Minibinder design against a Burkholderiaceae oxygen-insensitive NADPH nitroreductase

Target sequence, possibly one domain of the enzyme: MNEIDIYVALPQGLYCYDTAHHRLIRKRASDMRNLTGYQDFVGLAPLDLIFVANYGRMTGLVPQQRGVFAAVSAGAIAQNVYLYCASAGLGTVVRGWLNHRALAEAMSLNEDEVPLLAQTVGFPLVAVTQ

Starting binder: SDSEVKLTLTKDEDGDYEVKQIIKDGDDELEMVNEFSDKELAEERLKKLEEQKKKFDENSSYGKSNLPSLVVIGKFFKDNKGKIEAQ

A model of the two together, with the target as the first chain:
């Protein structure tokens, strides 16, 4: 199941995670975090993860099944991020209510690619006030 | 801070240029890569990153950097590669 691409939105640009080489590949120069609504939840050093389904890689499923499988996969990754952040002292919040069309357009995604979730990661606001 | 950032510009076998930010924190490493077909664009990108790194190194705003979150997320990606790729 490799139907989910993970993007990282930073002030410096938009990156996509390359699992084969363990690296982030820069795709766009702009800061996409405004389209995910990150600014109210975590304090210092926030970044956003964006989980993008690639329906073109789901050829073994009928179209009606792809949305559910992709959402379950993205949710499982997001839950693993929650657990990892908890162990590392980071705050994180997942978002399902996205302007999917605006985000897909800003990210230059093709017709097979659908952004499903965004997840903000950063240090809790309490750490900023110390 | 034990975190460090190294910047490189290399040309691959296909003739494309890679501008890399290599982030190390102890045994953990994450590469952030920007690919170019045009050498001048790659050199311009490297120069901009060098300027940003210089400002970061001189600036007292270390606490506003994404670096700690990136290191943690990079480690997450490495530790969970099998789950991300799915079997």
């Amino acid at each position: 199941m490799n139907e989910i691409d993970i993007y990282v939105a930073l002030p410096q640009g938009l990156y996509c995670y390359d699992t084969a080489h363990h690296r982030l590949i820069r795709k766009r120069a702009s800061d996409m975090r405004n389209l995910t609504g990150y600014q109210d939840f975590v304090g210092l050093a926030p970044l956003d993860l964006i989980f993008v389904a690639n329906y073109g890689r789901m050829t073994g499923l009928v179209p009606q099944q792809r949305g559910v499988f992709a959402a379950v996969s993205a949710g499982a990754i997001a839950q693993n991020v929650y657990l990892y952040c908890a162990s590392a002292g980071l705050g994180t919040v997942v978002r399902g209510w996205l302007n999917h069309r605006a985000l897909a357009e800003a990210m230059s995604l093709n017709e097979d690619e659908v952004p499903l979730l965004a997840q903000t990661v950063g240090f809790p606001l309490v750490a900023v006030t110390q | 801070s034990d975190s460090e950032v190294k910047l490189t510009l290399t040309k691959d076998e296909d003739g494309d240029y890679e501008v890399k930010q290599i982030i190390k924190d102890g045994d953990d490493e994450l590469e952030m890569v920007n690919e170019f077909s045009d050498k001048e664009l790659a050199e311009e990108r490297l120069k901009k990153l060098e300027e940003q790194k210089k400002k970061f190194d001189e600036n007292s705003s270390y606490g506003k950097s994404n670096l700690p979150s990136l290191v943690v997320i990079g480690k997450f990606f490495k530790d969970n590669k099998g789950k991300i790729e799915a079997q």

The site has two adjoining parts. Binder strand 3 pairs with the edge of a target sheet at L24 and R26, while binder helix 2 lies across the target's I6, V8, L10, Y17, L47, V81 and Y84. All structures and changes in binding described here are computed, and none has been measured. Substitutions are always in the binder, and each step is compared with the baseline, the best design up to that point.

Step 1. V33I + F76V. V33 pairs with the target backbone and touches R23 and I25; F76 rests against target N80, V81 and Y84. The predicted loss is large, and the baseline stays. No reliable binding arrangement emerges. Valine may be too small to replace the ring, but the substitutions cannot be separated.

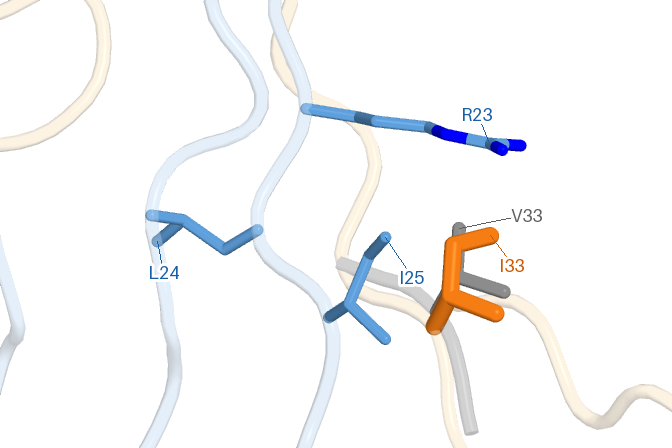
V33I beside target R23, L24 and I25, with the old side chain gray, the new one orange and target residues blue. Dashes in these pictures mark polar contacts in a single prediction; the text follows the consensus of the predictions, so the two can differ.

Step 2. G63Y + F77H. G63 has no lasting target contact, whereas F77 sits among target I6, V8 and Y17. The pair is expected to hurt badly and is dropped. Neither new residue engages the target, the binder moves, and its L70 leaves target L47. Histidine is probably too polar for the patch that F77 covers.

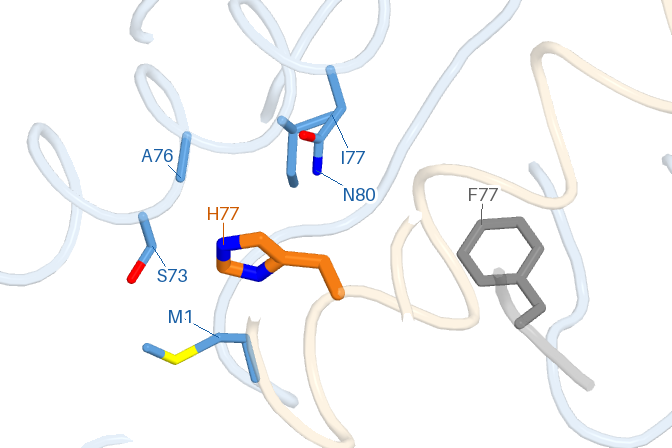
F77H, with the earlier binder superimposed, near target A76, I77 and N80.

Step 3. E18P + V33F + R45L + F77V. E18 forms a salt bridge with target R23, and R45 lies against target R26. V33 holds the strand pairing and F77 covers the target's I6 patch. This variant is far inferior by the score and is discarded. The model cannot place it confidently. Proline may disrupt binder strand 2, and valine may underfill the patch.

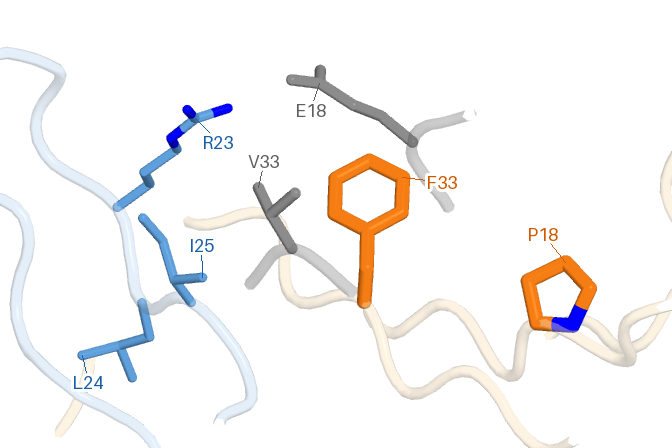
V33F and E18P near target R23, L24 and I25.

Step 4. E35D + G63A + P68L + A86V. P68 touches target F123, E35 grazes target R23 and I25, A86 grazes target M1, and G63 has no stable partner. The result is a predicted loss, so the baseline stands. L68 only brushes F123, and the other new residues make no lasting contact. Binder S69 and I73 leave target L47, suggesting a less well seated helix.

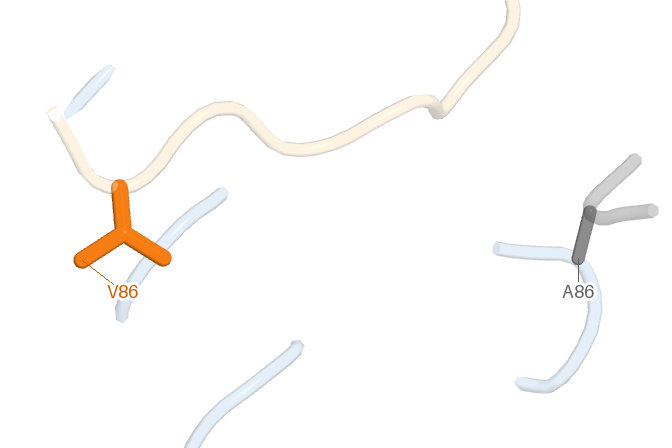
A86V, with the earlier binder superimposed and no target residue close enough to draw.

Step 5. E31V + S69A. E31 pairs through its backbone with target L24; S69 touches target L47 and hydrogen-bonds to the A45 backbone. The pair is predicted to stabilize the complex and becomes the baseline. V31 keeps the pairing and adds contact with target R23, while A69 keeps L47 without the hydrogen bond. Valine favors strands and alanine favors helices, so either may steady its part of the interface.

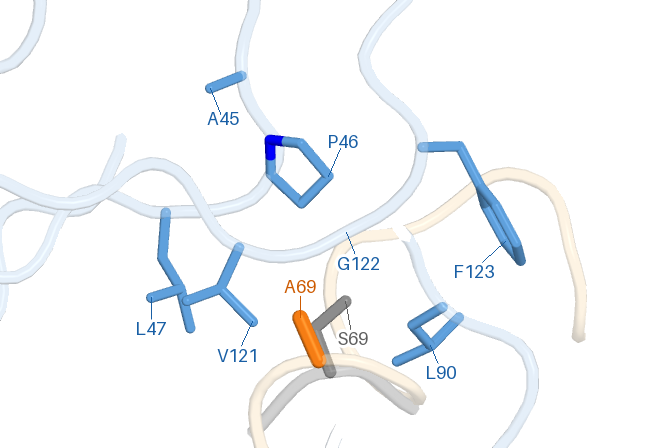
S69A among target A45, P46, L47 and V121.

Step 6. N34D + R45D + K75Y + F76W. N34 hydrogen-bonds to target R26, which is also near the like-charged R45. K75 touches target Y84, and F76 spans target I77, N80, V81 and Y84. The set is predicted to be very damaging and is rejected. Both aspartates form salt bridges with R26 and Y75 keeps Y84, but W76 loses Y84 and binder L70 loses target L47. Tryptophan's bulk may disturb the helix more than the new charge pairs can repay.

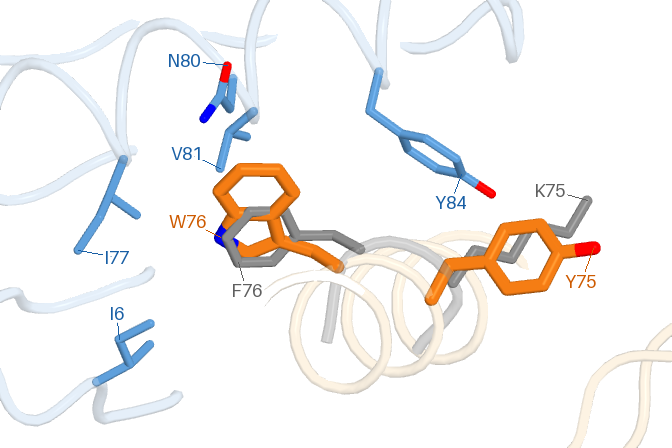
F76W and K75Y beside target I77, N80, V81 and Y84.

Step 7. M32A + D79V. M32 lies against target Y15 and L24, and D79 hydrogen-bonds to target Y84. A large predicted loss leaves the baseline unchanged. The complex has no dependable model. Alanine would leave a gap beside the paired strands and valine cannot make the hydrogen bond, so either could be responsible.

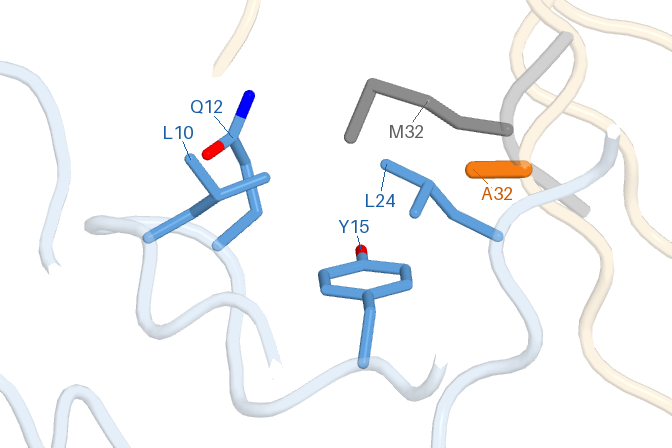
M32A near target L10, Q12, Y15 and L24.

Step 8. N34D + K83M + E85G + Q87H. N34 hydrogen-bonds to target R26, E85 touches target T19 and the A20 backbone, Q87 grazes target N2, and K83 has no regular partner. This combination is expected to help, and all of it is carried forward. D34 forms a salt bridge with R26 and a hydrogen bond to target Y15, and binder Q21 now bonds to target Q12 and Y15. The other new residues make little contact. This polar network is a plausible cause, though N34D also featured in the loss at step 6.

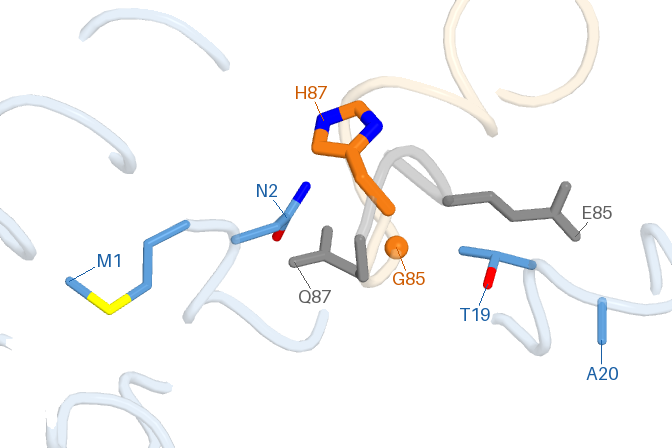
E85G and Q87H near target M1, N2, T19 and A20.

Step 9. F36Y + F77E. F36 touches target R26, and F77 covers target I6, V8 and Y17. The pair is predicted to destabilize the complex severely and is not kept. Y36 hydrogen-bonds to R26, but E77 retains only Y17 and the binder is displaced. A carboxylate on this hydrophobic patch is the likelier problem.

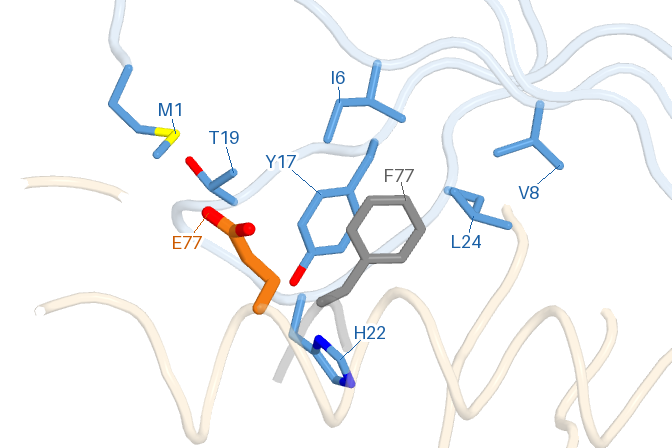
F77E near target I6, V8 and Y17.

Step 10. L30Q + F36H + N80A + K81F. L30, F36 and K81 touch target L24, R26 and H22, respectively; binder N80 grazes target N80 and Y84. The variant is inferior by the score, and the baseline holds. Q30 keeps L24, H36 hardly reaches R26, and A80 loses contact. F81 meets target Y17 and T19 while binder I84 leaves target I6, so the ring may trade one contact for another.

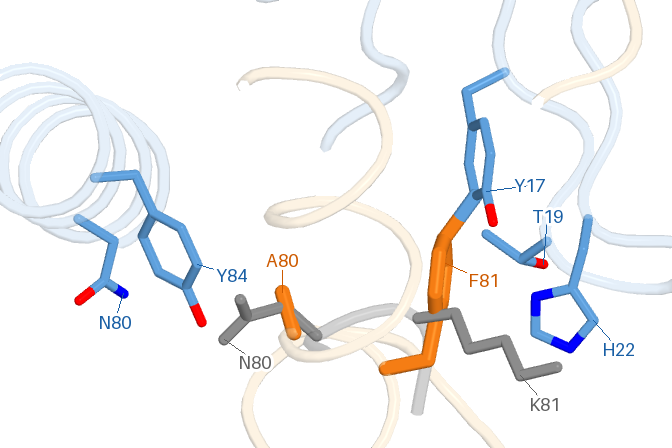
K81F and N80A near target Y17, T19, H22 and Y84.

Step 11. E29Q + M32L + I73K + I84A. E29 hydrogen-bonds to target H22, and M32 reaches target L10, Q12, Y15 and L24. I73 touches target V8 and L47; I84 touches target I6, Y17 and T19. The set is expected to hurt greatly and is abandoned. The binder repositions, L32 keeps only Y15 and L24, and the other new residues disengage. Charging I73 and shortening I84 probably both strip away hydrophobic packing.

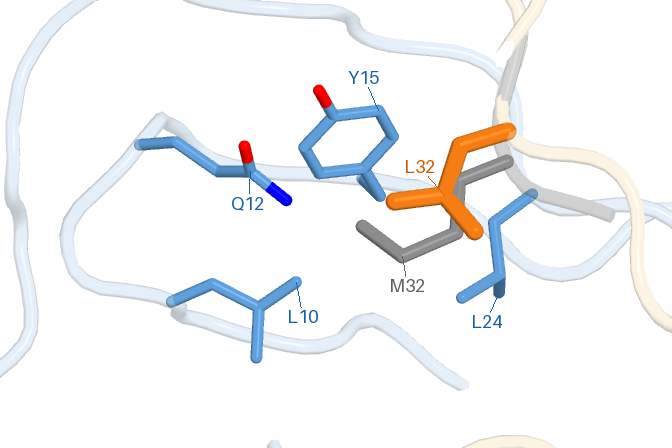
M32L beside target L10, Q12, Y15 and L24.

Step 12. V31M + Q52L + L70K + F76I. V31 pairs with target L24, Q52 touches target Q12, L70 covers target L10 and L47, and F76 lies along the target helix. The predicted loss is large, and nothing is retained. M31 preserves the pairing, but the binder settles differently, L52 disengages, K70 leaves both leucines and I76 reaches only V81 and Y84. Lysine seems poorly suited to a leucine-lined surface.

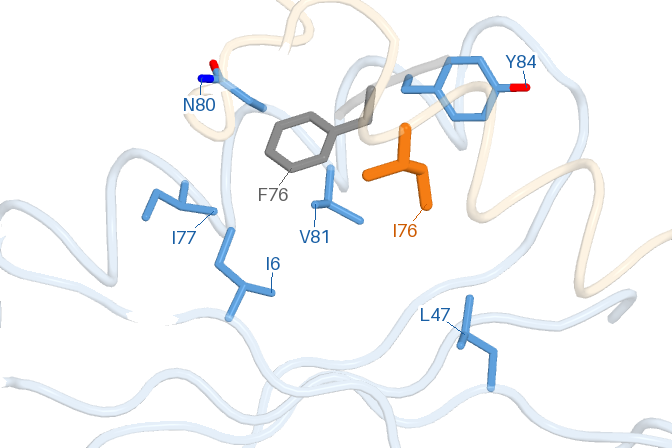
F76I near target I77, N80, V81 and Y84.

Step 13. A69D + M83K. A69 nestles against target L47 and V121, while M83 has no persistent contact. The pair is predicted to be highly damaging, so the baseline remains. D69 touches target L90 instead, and the restored K83 stays unengaged. Since lysine occupied position 83 in earlier baselines, a charge in the nonpolar space at 69 is the stronger suspect.

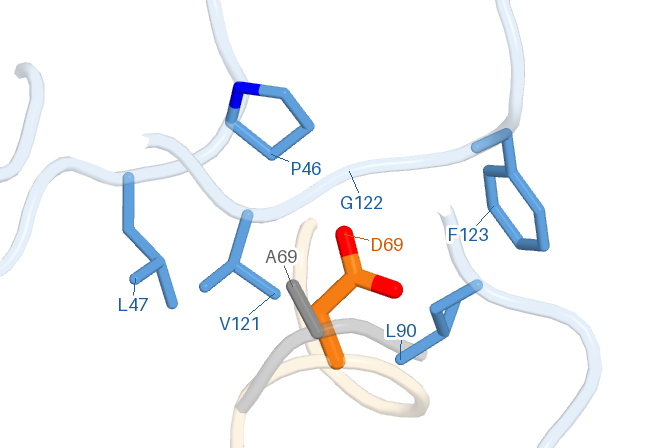
A69D among target L47, L90, V121 and F123.

Step 14. D57E + S65H + V72K + F77M. D57 and S65 lack lasting contacts, V72 touches target Y84, C85 and L90, and F77 covers target I6, V8 and Y17. The set is predicted to be advantageous and forms the new baseline. E57 remains free, H65 reaches target F123, K72 keeps Y84 and L90 and adds a hydrogen bond to Y84 involving backbone, and M77 keeps I6 and Y17. Methionine apparently preserves enough nonpolar cover, although no single substitution can be credited.

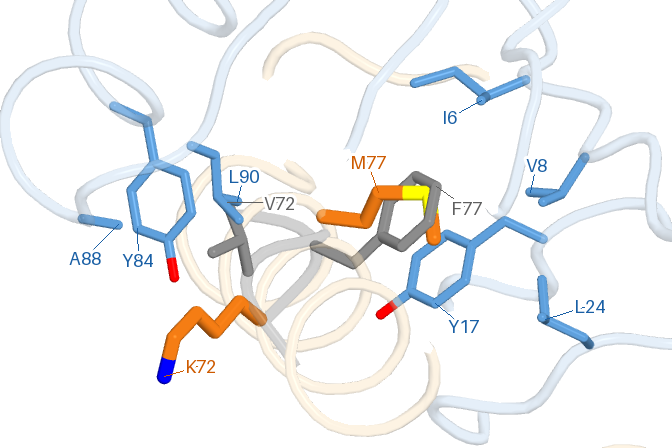
F77M and V72K near target I6, Y17, Y84 and L90.

Step 15. N66L + F76P + K78E + G85N. N66 grazes target L44, F76 lies along the target helix, K78 contacts target Y17 and H22, and G85 now pairs with the backbone of target N2 and I4. The outcome is a predicted loss, and the set is dropped. L66 gains target P46, L47 and F123, but the binder shifts and the other new residues disengage. Proline likely distorts helix 2 as well as removing the aromatic ring.

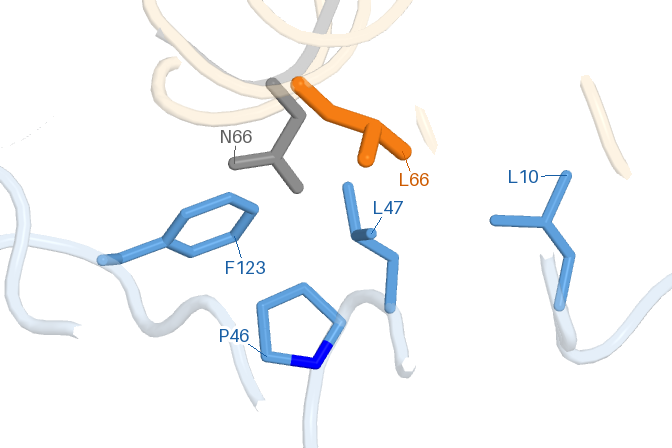
N66L, with the earlier binder superimposed, near target P46, L47 and F123.

Step 16. V31Q + D34Q + K72M + G74V. V31 pairs with target L24, D34 binds target Y15 and R26, K72 contacts target Y84 and L90, and G74 skims target Y17 and H22. This variant is far inferior by the score and is set aside. Q31 keeps the pairing and M72 reaches target A88 and F123, but Q34 loses Y15 and the salt bridge. V74 meets target Y17 and L24, perhaps wedging the binder into its altered position.

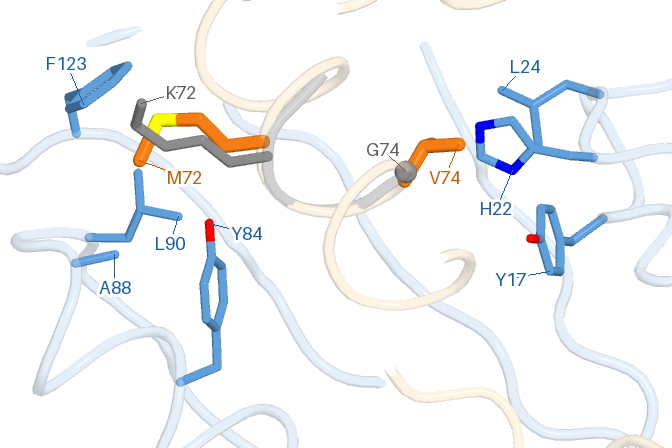
K72M and G74V near target Y17, L24, L90 and F123.

Step 17. V33I + M77Q. V33 pairs with the target strand beside R23 and I25, and M77 touches target I6 and Y17. The pair is predicted to destabilize the complex strongly and is not adopted. Both new residues keep the same partners, so their contacts do not explain the result. The binder does move, and its K72 loses the hydrogen bond to target Y84. Glutamine's polarity or isoleucine's extra bulk could be responsible.

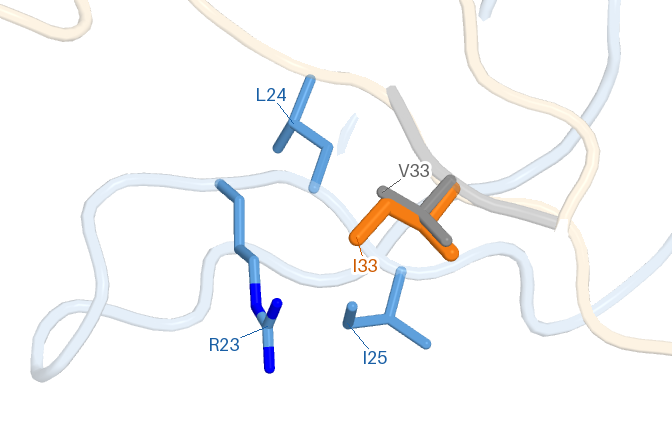
V33I beside target R23, L24 and I25.

The best design overall is that of step 14, which includes the substitutions of steps 5 and 8. It is far superior to the start by the score, and its interface is modelled with confidence.

Final binder: SDSEVKLTLTKDEDGDYEVKQIIKDGDDELVMVDEFSDKELAEERLKKLEEQKKKFEENSSYGKHNLPALVKIGKFMKDNKGMIGAH

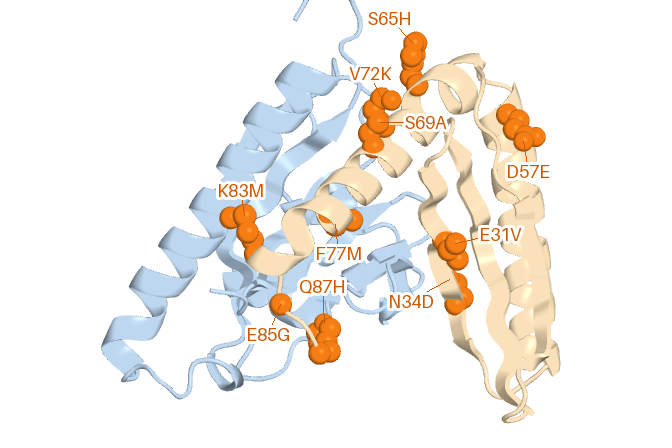
The final complex, with the target pale blue, the binder pale orange and side chains that differ from the start as orange spheres.

The predictions favor a paired strand beside a largely hydrophobic helix face. On the strand, they favor V31 and V33 pairing with the target backbone at L24 and R26, M32 reaching target L10, Y15 and L24, and an aspartate at 34 meeting target R26 and Y15. On helix 2, they favor a small nonpolar residue at 69, aliphatic L70 and I73 over target L47, phenylalanine at 76 against target V81 and Y84, and methionine or phenylalanine at 77 over target I6 and Y17. Binder I84 extends that cover, and at the edge H65 and K72 can reach target F123 and Y84.

The predictions argue against charge at binder positions 69, 70 and 73, polar residues at 77, replacing F76, enlarging V33 and shortening M32. Every substitution was tested alongside others, so these preferences remain inferences, best supported at 33, 76 and 77, where several variants agree.